The binder covered a mostly helical surface of a DUF2240 family protein from Thermoplasmata, where a hydrophobic patch was bordered by charged side chains and short loops. The target sequence may represent just one domain of the protein.

Target: MNELKTLVAFVFQRSGKEKMKEKDFYMLLSFELGWLTPGEGLKVIEKAIEENLMERENGELRPTFDHKSEEIPLGFTFNREMLGEMEGDLFTRICAKIVNDGGTGEKKVRGEIQRMAERLHVYPEVAALVVARKNNIDIGEFMDEAKRFVEES

Starting design: PSAEERIEAARREHRRQLVEAVRILIEELGIDPDSGDAESWEVVALAIENLVRRVERAIEELRRAQ

Modelled complex:
């Protein structure tokens, strides 16, 4: 189930707007609905843009899909636990970036990462970064966390 | 084998793994000092650090086991 896509559709259907300011989006999720904190709402925005469910233009957001035809399940809610599952651990986030930015299937990416980890004798997270760079995918956002992961593991 | 012999074997395997890892990374990432892709070099450094830390832990465990 793609809860993030459903959430984006829900927000725009509820507002009746084709686009909205970023502040209006995350304040709806936090203060109006009480589902998330404002900071968690900002993470939803970034995740939705990363997954190509929304576009940002001059501080305004709009969906990339036909949000009006999206079915919203009865009693739909979105909470921090669902957000945490989407954020995932380091490995899952790197893998998602490779899939999204590289246009390659998840099974193929996971297999390539596993083979690389076995060949190099490194953690899967480090092997994922190697595979990302092999595919010319920007991984700067992960580097500080990855360094700490290697230091602490 | 003695703890000392196991530690030395681990060191030999570590050196072999490091040499092989560097060869693989150069091949897979196309590392070239003159063309410099900073993110690829950062990942190489991280992979080497990963391997070094793994061996340090393994040697420490062997020392505790004696």
């Amino acid at each position: 189930m793609n809860e993030l896509k459903t959430l984006v559709a829900f927000v725009f259907q509820r507002s009746g707007k084709e686009k909205m300011k970023e502040k209006d989006f995350y304040m709806l999720l936090s203060f109006e609905l009480g589902w998330l904190t404002p900071g968690e709402g900002l993470k939803v925005i970034e995740k939705a843009i990363e997954e190509n469910l929304m576009e940002r233009e001059n501080g305004e957001l709009r969906p990339t899909f036909d949000h009006k035809s999206e079915e919203i399940p009865l009693g739909f809610t979105f909470n921090r636990e669902m957000l945490g599952e989407m954020e995932g651990d380091l490995f899952t986030r790197i893998c998602a970036k490779i899939v999204n930015d590289g246009g390659t299937g998840e099974k193929k990416v996971r297999g390539e990462i596993q083979r690389m980890a076995e060949r190099l004798h490194v953690y899967p997270e480090v092997a994922a970064l190697v595979v990302a760079r092999k595919n010319n995918i920007d991984i700067g956002e992960f580097m500080d966390e990855a360094k700490r992961f290697v230091e602490e593991s | 084998p003695s703890a000392e012999e196991r530690i030395e074997a681990a060191r030999r395997e570590h050196r072999r793994q490091l040499v092989e890892a560097v060869r693989i990374l150069i091949e897979e990432l196309g590392i070239d000092p003159d063309s410099g892709d900073a993110e690829s070099w950062e990942v190489v450094a991280l992979a080497i650090e990963n391997l070094v830390r793994r061996v340090e832990r393994a040697i420490e465990e062997l020392r505790r086991a004696q």

The binder was a 66-residue miniprotein that met this surface with two helices and their connecting loop. Below, positions up to 66 belong to the binder and those above 100 to the target. The target's patch included L120, V122, V126, L129 and V130, with R119, R133, K134 and K147 around it.

All the structures and effects on binding described here were computed, and none was measured. Each variant was made from, and compared with, the best design so far, called the parent.

## Variant 1

The edits were E28D, D37P, E39L and E49A. On helix 1, E28 had lain against M116 and formed salt bridges with R119 and K134. D37 in the loop and E39 on helix 2 both paired with R133, and E39 also hydrogen-bonded to the backbone of I139 and G140. Further along, E49 rested on V150.

Predicted affinity fell sharply. D28 kept only R119, P37 and A49 made glancing contact, and L39 settled against I139 and M143. Stripping acidic partners from R133 and K134 was a plausible cause.

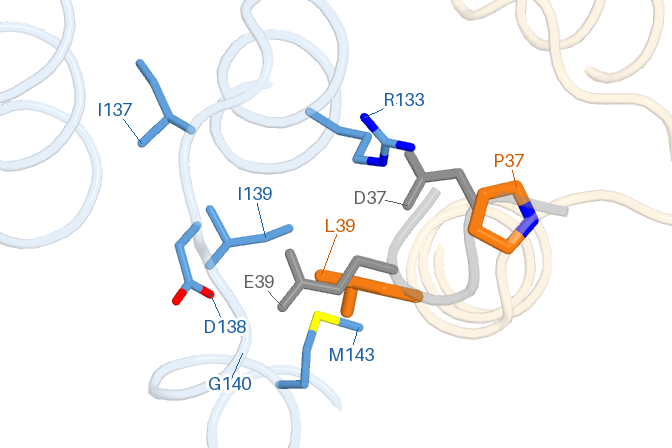
E39L and D37P near the target's R133, I139 and M143, with old side chains in gray, new ones in orange and target residues in blue. The close-ups each come from a single predicted structure, whose polar contacts are dashed; a bond that most other predictions lack is treated as absent in the text.

## Variant 2

L25Y, E39D, R54E and R57Q were combined. L25 had touched L120 and V130, and E39 had linked R133 with the I139–G140 backbone. Late in helix 2, R54 hydrogen-bonded to the backbone of H121, and R57 to Y123 and the S153 backbone.

The modelled interaction became much weaker. Y25 no longer met V130, E54 only brushed Y123, and Q57 had no lasting contact. D39 lost the salt bridge and backbone bonds yet stayed near the like-charged D138, suggesting that charge alone could not replace glutamate's reach, though the other edits may have shared the blame.

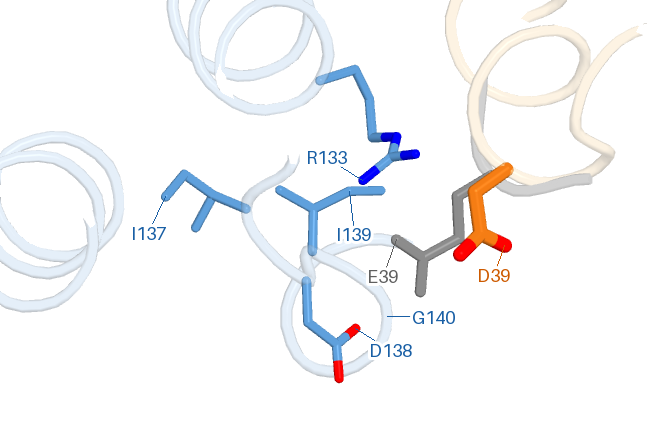
E39D beside the target's R133, D138, I139 and G140.

## Variant 3

L29Y replaced a helix 1 leucine that had nestled against V130, R133 and K134.

This variant came out behind in the prediction. Tyrosine met the same residues, so the contacts offered no clear explanation. E28 did lose M116, hinting that the larger ring disturbed its neighbour.

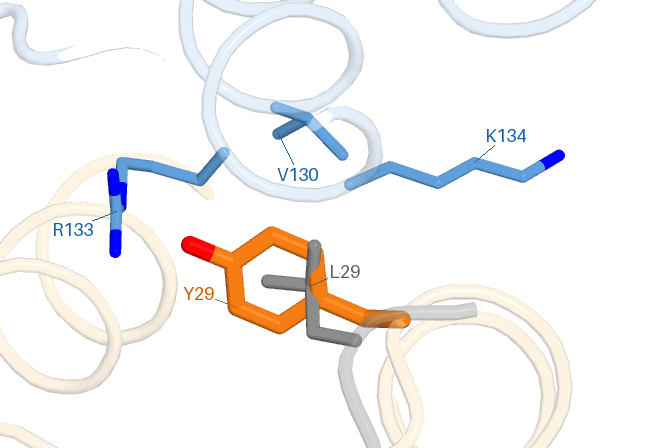
L29Y with the target's V130, R133 and K134.

## Variant 4

D37P, E39L and E49A returned, now with R57L. D37 and E39 had paired with R133, E49 had touched V150, and R57 had bonded to Y123 and S153.

Predicted affinity fell. L39 lay against R133, I139, G140 and M143, while the other new residues only grazed the target. As in variant 1, nonpolar contact apparently failed to make up for the lost salt bridges and backbone bonds around R133.

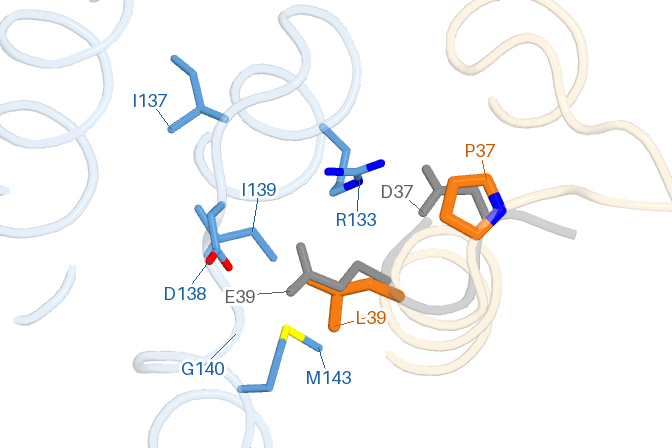
E39L and D37P beside the target's R133, I139, G140 and M143.

## Variant 5

R54L removed an arginine that had leaned on H121 and hydrogen-bonded to its backbone.

The modelled interaction was essentially unchanged, and the edit was not kept. L54 rested on Y123 instead. Either the hydrogen bond was worth little, or contact with the aromatic ring compensated for it.

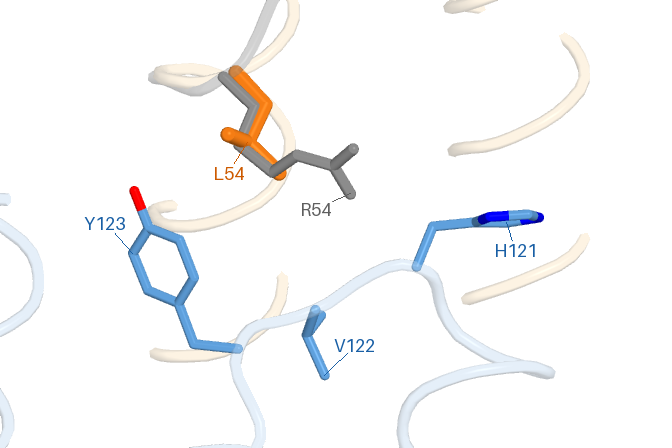
R54L near the target's H121, V122 and Y123.

## Variant 6

The edits were E28R, S40T, V43A and E49M. E28 had engaged M116, R119 and K134, and S40 had skimmed R133. V43 on helix 2 sat on L129 and V130, and E49 on V150.

The variant finished far behind in the prediction. No reliable bound arrangement emerged, so there were no new contacts to read. Placing arginine between basic residues and shrinking a side chain on the hydrophobic patch were both plausible causes.

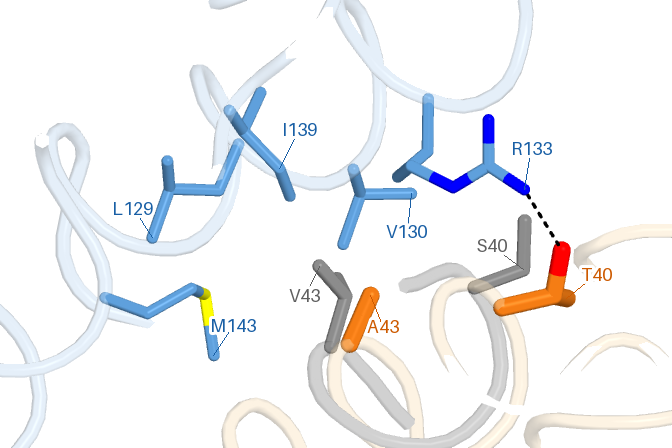
V43A and S40T with the target's L129, V130 and R133.

## Variant 7

R57L was tried alone, replacing the arginine that had hydrogen-bonded to Y123 and the backbone of the terminal S153.

Predicted affinity held roughly level, and the parent stayed. L57 scarcely reached S153, whose backbone now bonded to the binder's R53. The bonds from R57 seemed dispensable, so this edit probably contributed little to the loss in variant 4.

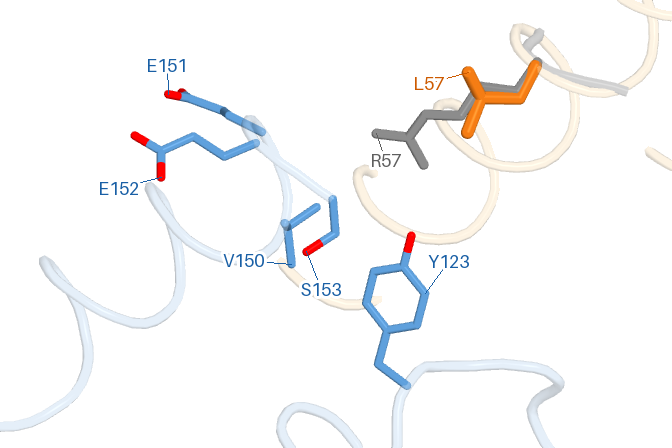
R57L near the target's Y123 and S153.

## Variant 8

R57K kept a positive charge where arginine had bonded to Y123 and S153.

The prediction put it about even with the parent, which was retained. K57 preserved the S153 backbone bond but lost Y123. Together with variant 7, this suggested a tolerant position at the edge of the interface.

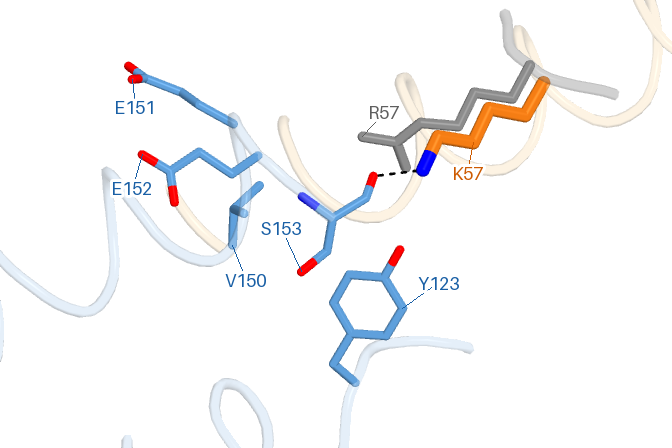
R57K near the target's Y123 and S153.

## Variant 9

A21M, E28D, L46E and L51K were made together. A21 on helix 1 had grazed L120, and E28 had engaged M116, R119 and K134. On helix 2, L46 had sat among V126, A146, K147 and V150, and L51 against H121.

Predicted affinity dropped steeply. M21 made fuller contact with L120 and K51 still met H121, but D28 kept only R119 and E46 only K147. A carboxylate in the largely nonpolar pocket of L46 was a likely cost, though it was never isolated.

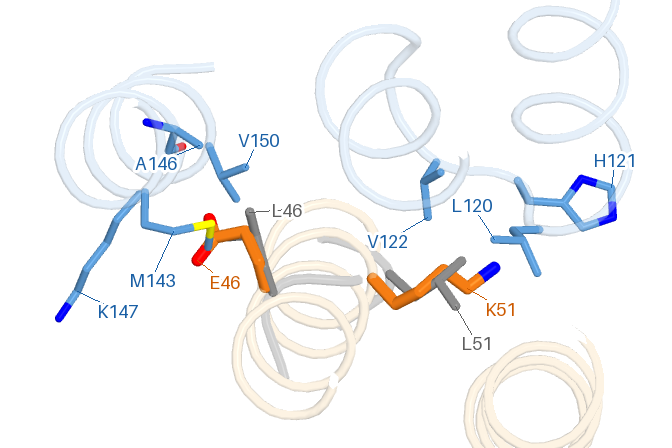
L46E and L51K with the target's H121, A146, K147 and V150.

## Variant 10

N50K changed a helix 2 asparagine that had fitted among V122, Y123, V126 and V150 and hydrogen-bonded to the Y123 backbone.

This edit alone made the modelled interaction far weaker. K50 touched only Y123, without the hydrogen bond, and the binder's L46 and V43 lost V126 and L129, respectively. The site seemed to need a compact amide that could satisfy the backbone without unsettling the helix's fit.

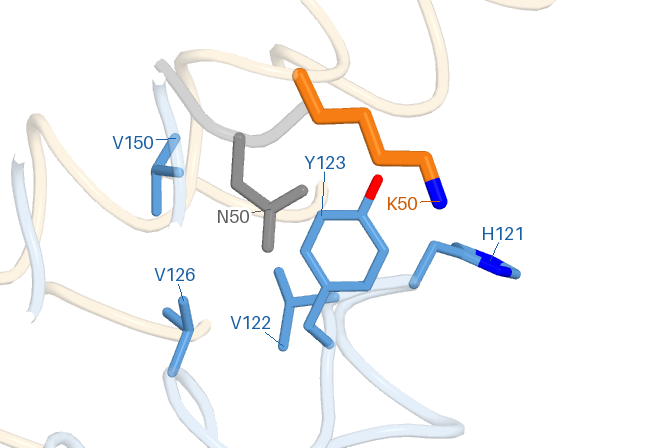
N50K among the target's V122, Y123, V126 and V150.

## Variant 11

E28D was now tested by itself, shortening the side chain that had touched M116 and paired with R119 and K134.

The variant fell behind in the prediction. D28 retained R119 but lost M116 and K134, and the neighbouring L29 lost V130. Those losses were the likely cost, since the charge had not changed, and they may have contributed in variants 1 and 9.

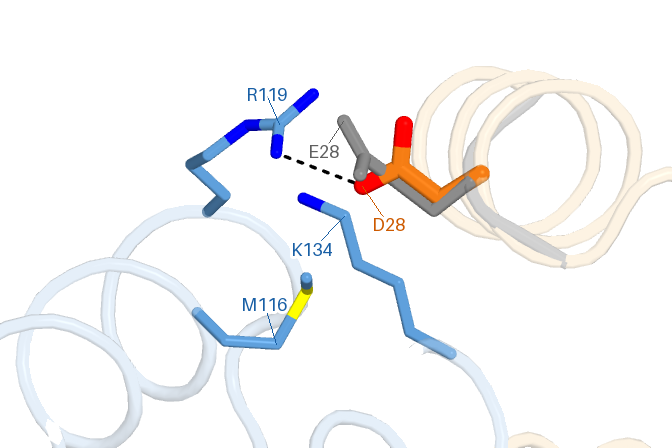
E28D with the target's M116, R119 and K134.

## Variant 12

V22R and A38E were combined with R54L and R57L. Neither V22 on helix 1 nor A38 on helix 2 had touched the target consistently. R54 had bonded to H121, and R57 to Y123 and S153.

Predicted affinity rose, and all four edits passed into the new parent. L54 rested on Y123, L57 made only faint contact, and L46 gained M143, while R22 and E38 still had no steady partners. Each leucine edit had been neutral alone, so the gain may have come from the other edits or from the combination. The contacts did not settle which.

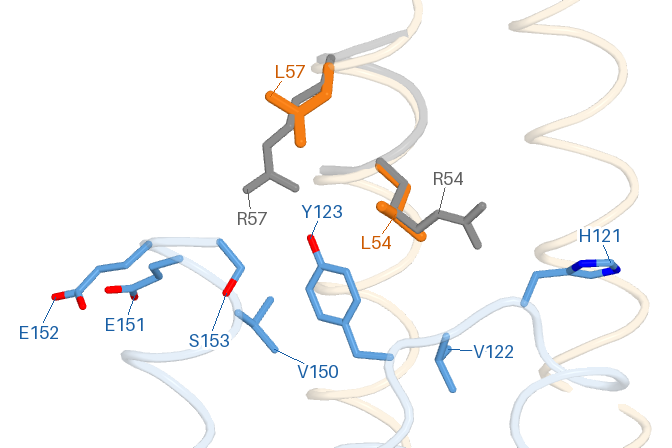
R57L and R54L beside the target's H121, Y123 and S153.

## Variant 13

E28A, D37P, E39Q and L54R were applied to this parent. E28 had engaged M116, R119 and K134, D37 and E39 had paired with R133, and L54 had rested on Y123.

The modelled interaction weakened. A28 and P37 hardly touched the target, although Q39 hydrogen-bonded to R133, D138 and the I139 backbone, and R54 recovered its bond to H121. These bonds apparently did not offset the contacts lost at position 28 and the salt bridges to R133.

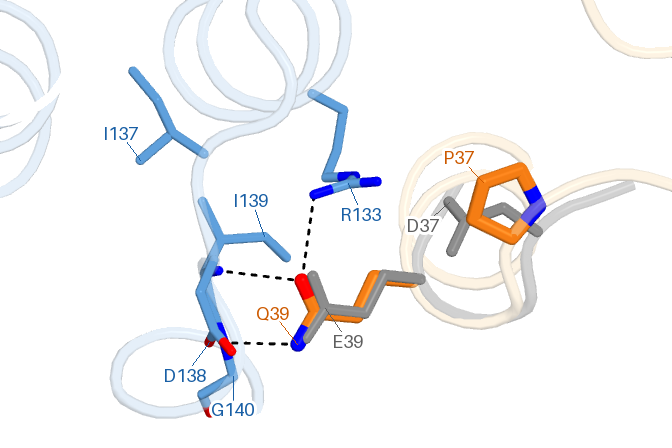
E39Q and D37P near the target's R133, D138 and I139.

## Variant 14

The edits were D37E, E39K, N50T and L57W. D37 and E39 had paired with R133, N50 had bonded to the Y123 backbone, and L57 had brushed Y123 and S153.

The prediction placed this variant far behind. E37 kept its salt bridge, K39 paired with D138 but lost the I139 backbone, and W57 found no steady partner. T50 lost both V150 and the Y123 bond. Variant 10 made position 50 a suspect, though the charge reversal beside R133 could also have mattered.

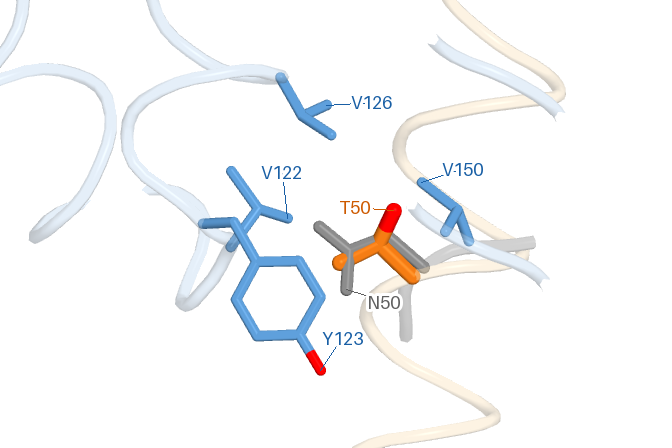
N50T among the target's V122, Y123, V126 and V150.

## Variant 15

D34R reversed the charge of a loop residue that had no persistent contact with the target.

Predicted affinity declined. R34 had no such contact either, and the small shifts elsewhere did not explain the result. An altered loop shape or longer-range repulsion from the target's basic residues was possible.

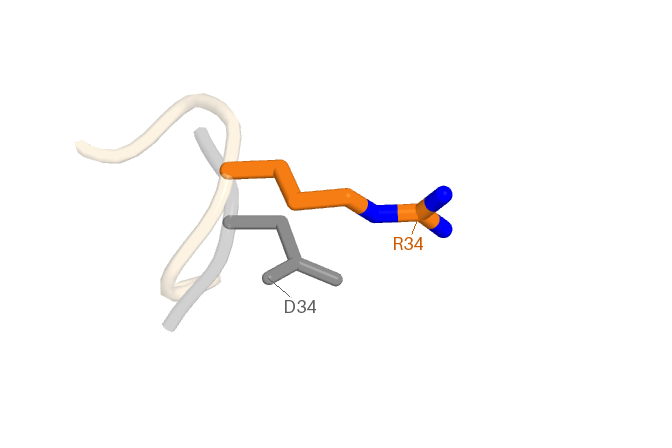
D34R, with no target residue close enough to be drawn.

## Variant 16

N50M put a flexible, nonpolar side chain where asparagine had met V122, V126 and V150 and bonded to the Y123 backbone.

A large drop in predicted affinity followed. M50 kept all those neighbours and even reached F149, but the hydrogen bond vanished and L46 lost V126 and M143. Extra hydrophobic contact seemed a poor exchange for asparagine's bond and compact fit.

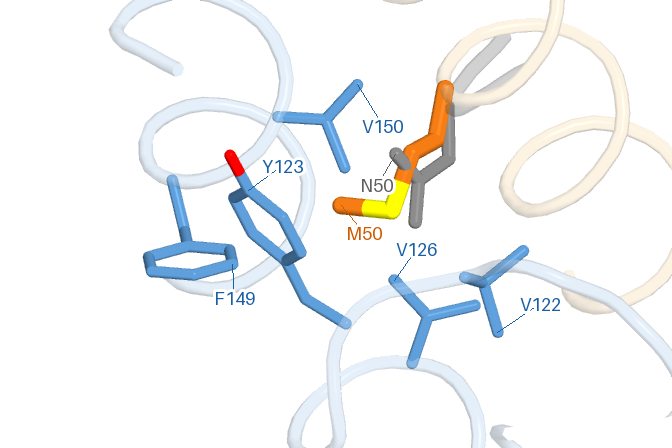
N50M with the target's Y123, V126, F149 and V150.

## Variant 17

A21I, L29M, N50F and L57F were introduced together. A21 had skimmed L120, L29 had lain against V130, R133 and K134, N50 had bonded to Y123, and L57 had grazed Y123 and S153.

The modelled interaction was much weaker. I21 added little, M29 lost K134, and F57 had no stable contact. F50 lost V126 and the backbone bond, and L46 again came away from V126. This resembled variants 10 and 16, although N50F was not isolated.

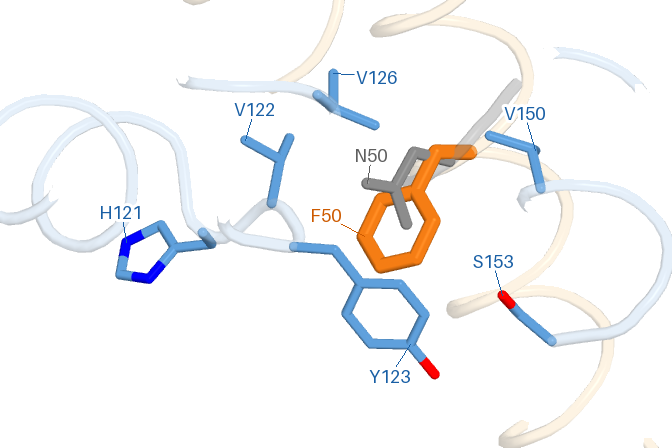
N50F near the target's V122, Y123, V126 and V150.

## Variant 18

A47V enlarged a helix 2 residue that had only lightly touched V122 and V126.

It came out ahead in the prediction and became the parent. V47 extended that light contact to L120 and V130, and the binder's E27 gained a salt bridge with R119, although R23 also came near that like charge. The added methyl groups probably filled spare room over the hydrophobic patch.

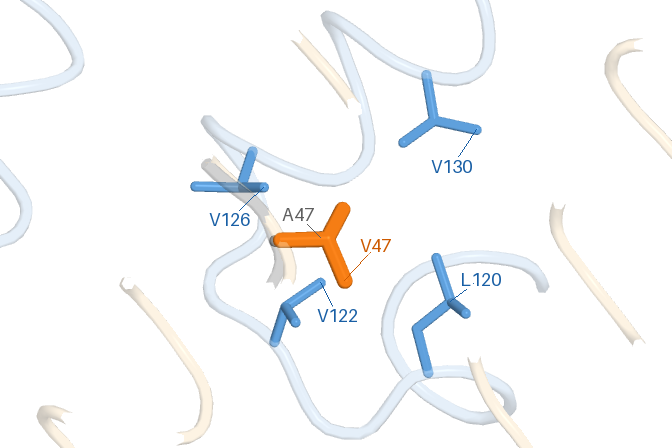
A47V facing the target's L120, V122, V126 and V130.

## Variant 19

E28N removed the charge from the residue that had touched M116 and formed salt bridges with R119 and K134.

Predicted affinity stayed about the same, and the edit was not adopted. N28 lost R119 but kept M116 and hydrogen-bonded to K134. Aspartate, of similar length, had lost M116 and K134 and fared worse in an earlier parent, so those contacts seemed to matter more than charge or length as such.

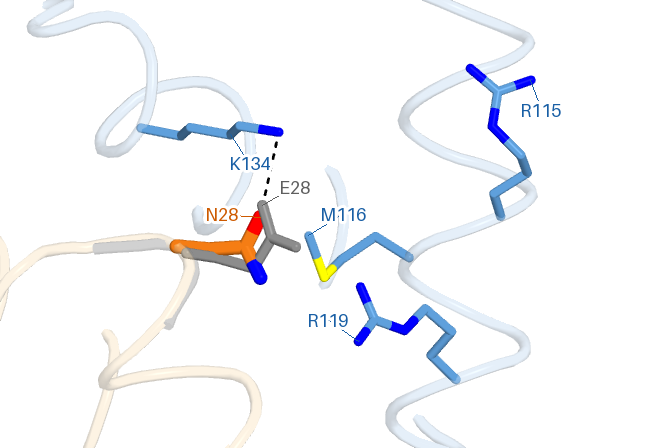
E28N with the target's M116, R119 and K134.

## The final design

The best design was variant 18, carrying V22R, A38E, A47V, R54L and R57L. Its predicted affinity exceeded that of the starting design, and its interface was modelled with confidence.

Final design: PSAEERIEAARREHRRQLVEARRILIEELGIDPDSGDEESWEVVALVIENLVRLVELAIEELRRAQ

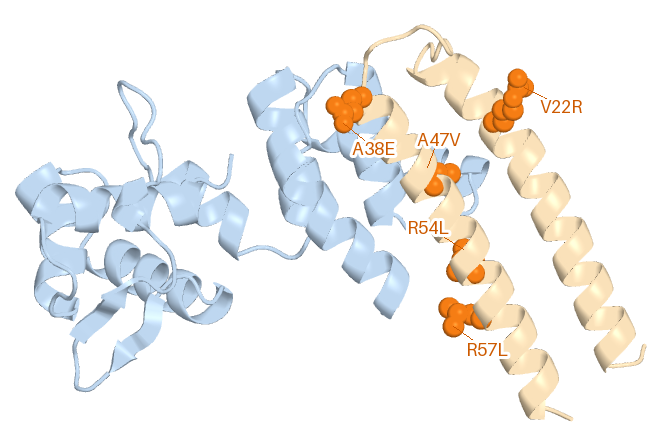
The final complex, with the target in pale blue, the binder in pale orange and side chains that differ from the start as orange spheres.

## What the target wants

The predictions most clearly favored asparagine at binder position 50, enclosed by the target's V122, V126 and V150 and bonded to the Y123 backbone. Every replacement lost that bond and accompanied a large fall in predicted affinity. Around it they favored aliphatic side chains: valine over alanine at 47, and leucine over tyrosine at 29. L25, V43 and L46 also covered the nonpolar surface, although the evidence for keeping them came only from combined edits.

At the charged border, the predictions favored a side chain at 28 that met both M116 and K134, as glutamate and asparagine did and aspartate did not. They also favored keeping D37 and E39 against R133, with E39 reaching the I139 backbone, again judging from combined edits. Positions 54 and 57 were more forgiving and accepted leucine.

The changes to avoid, on this computed evidence, were replacing N50, putting arginine at loop position 34 and, less certainly, trading the acids near R133 for nonpolar residues or placing a charge in the pocket of L46.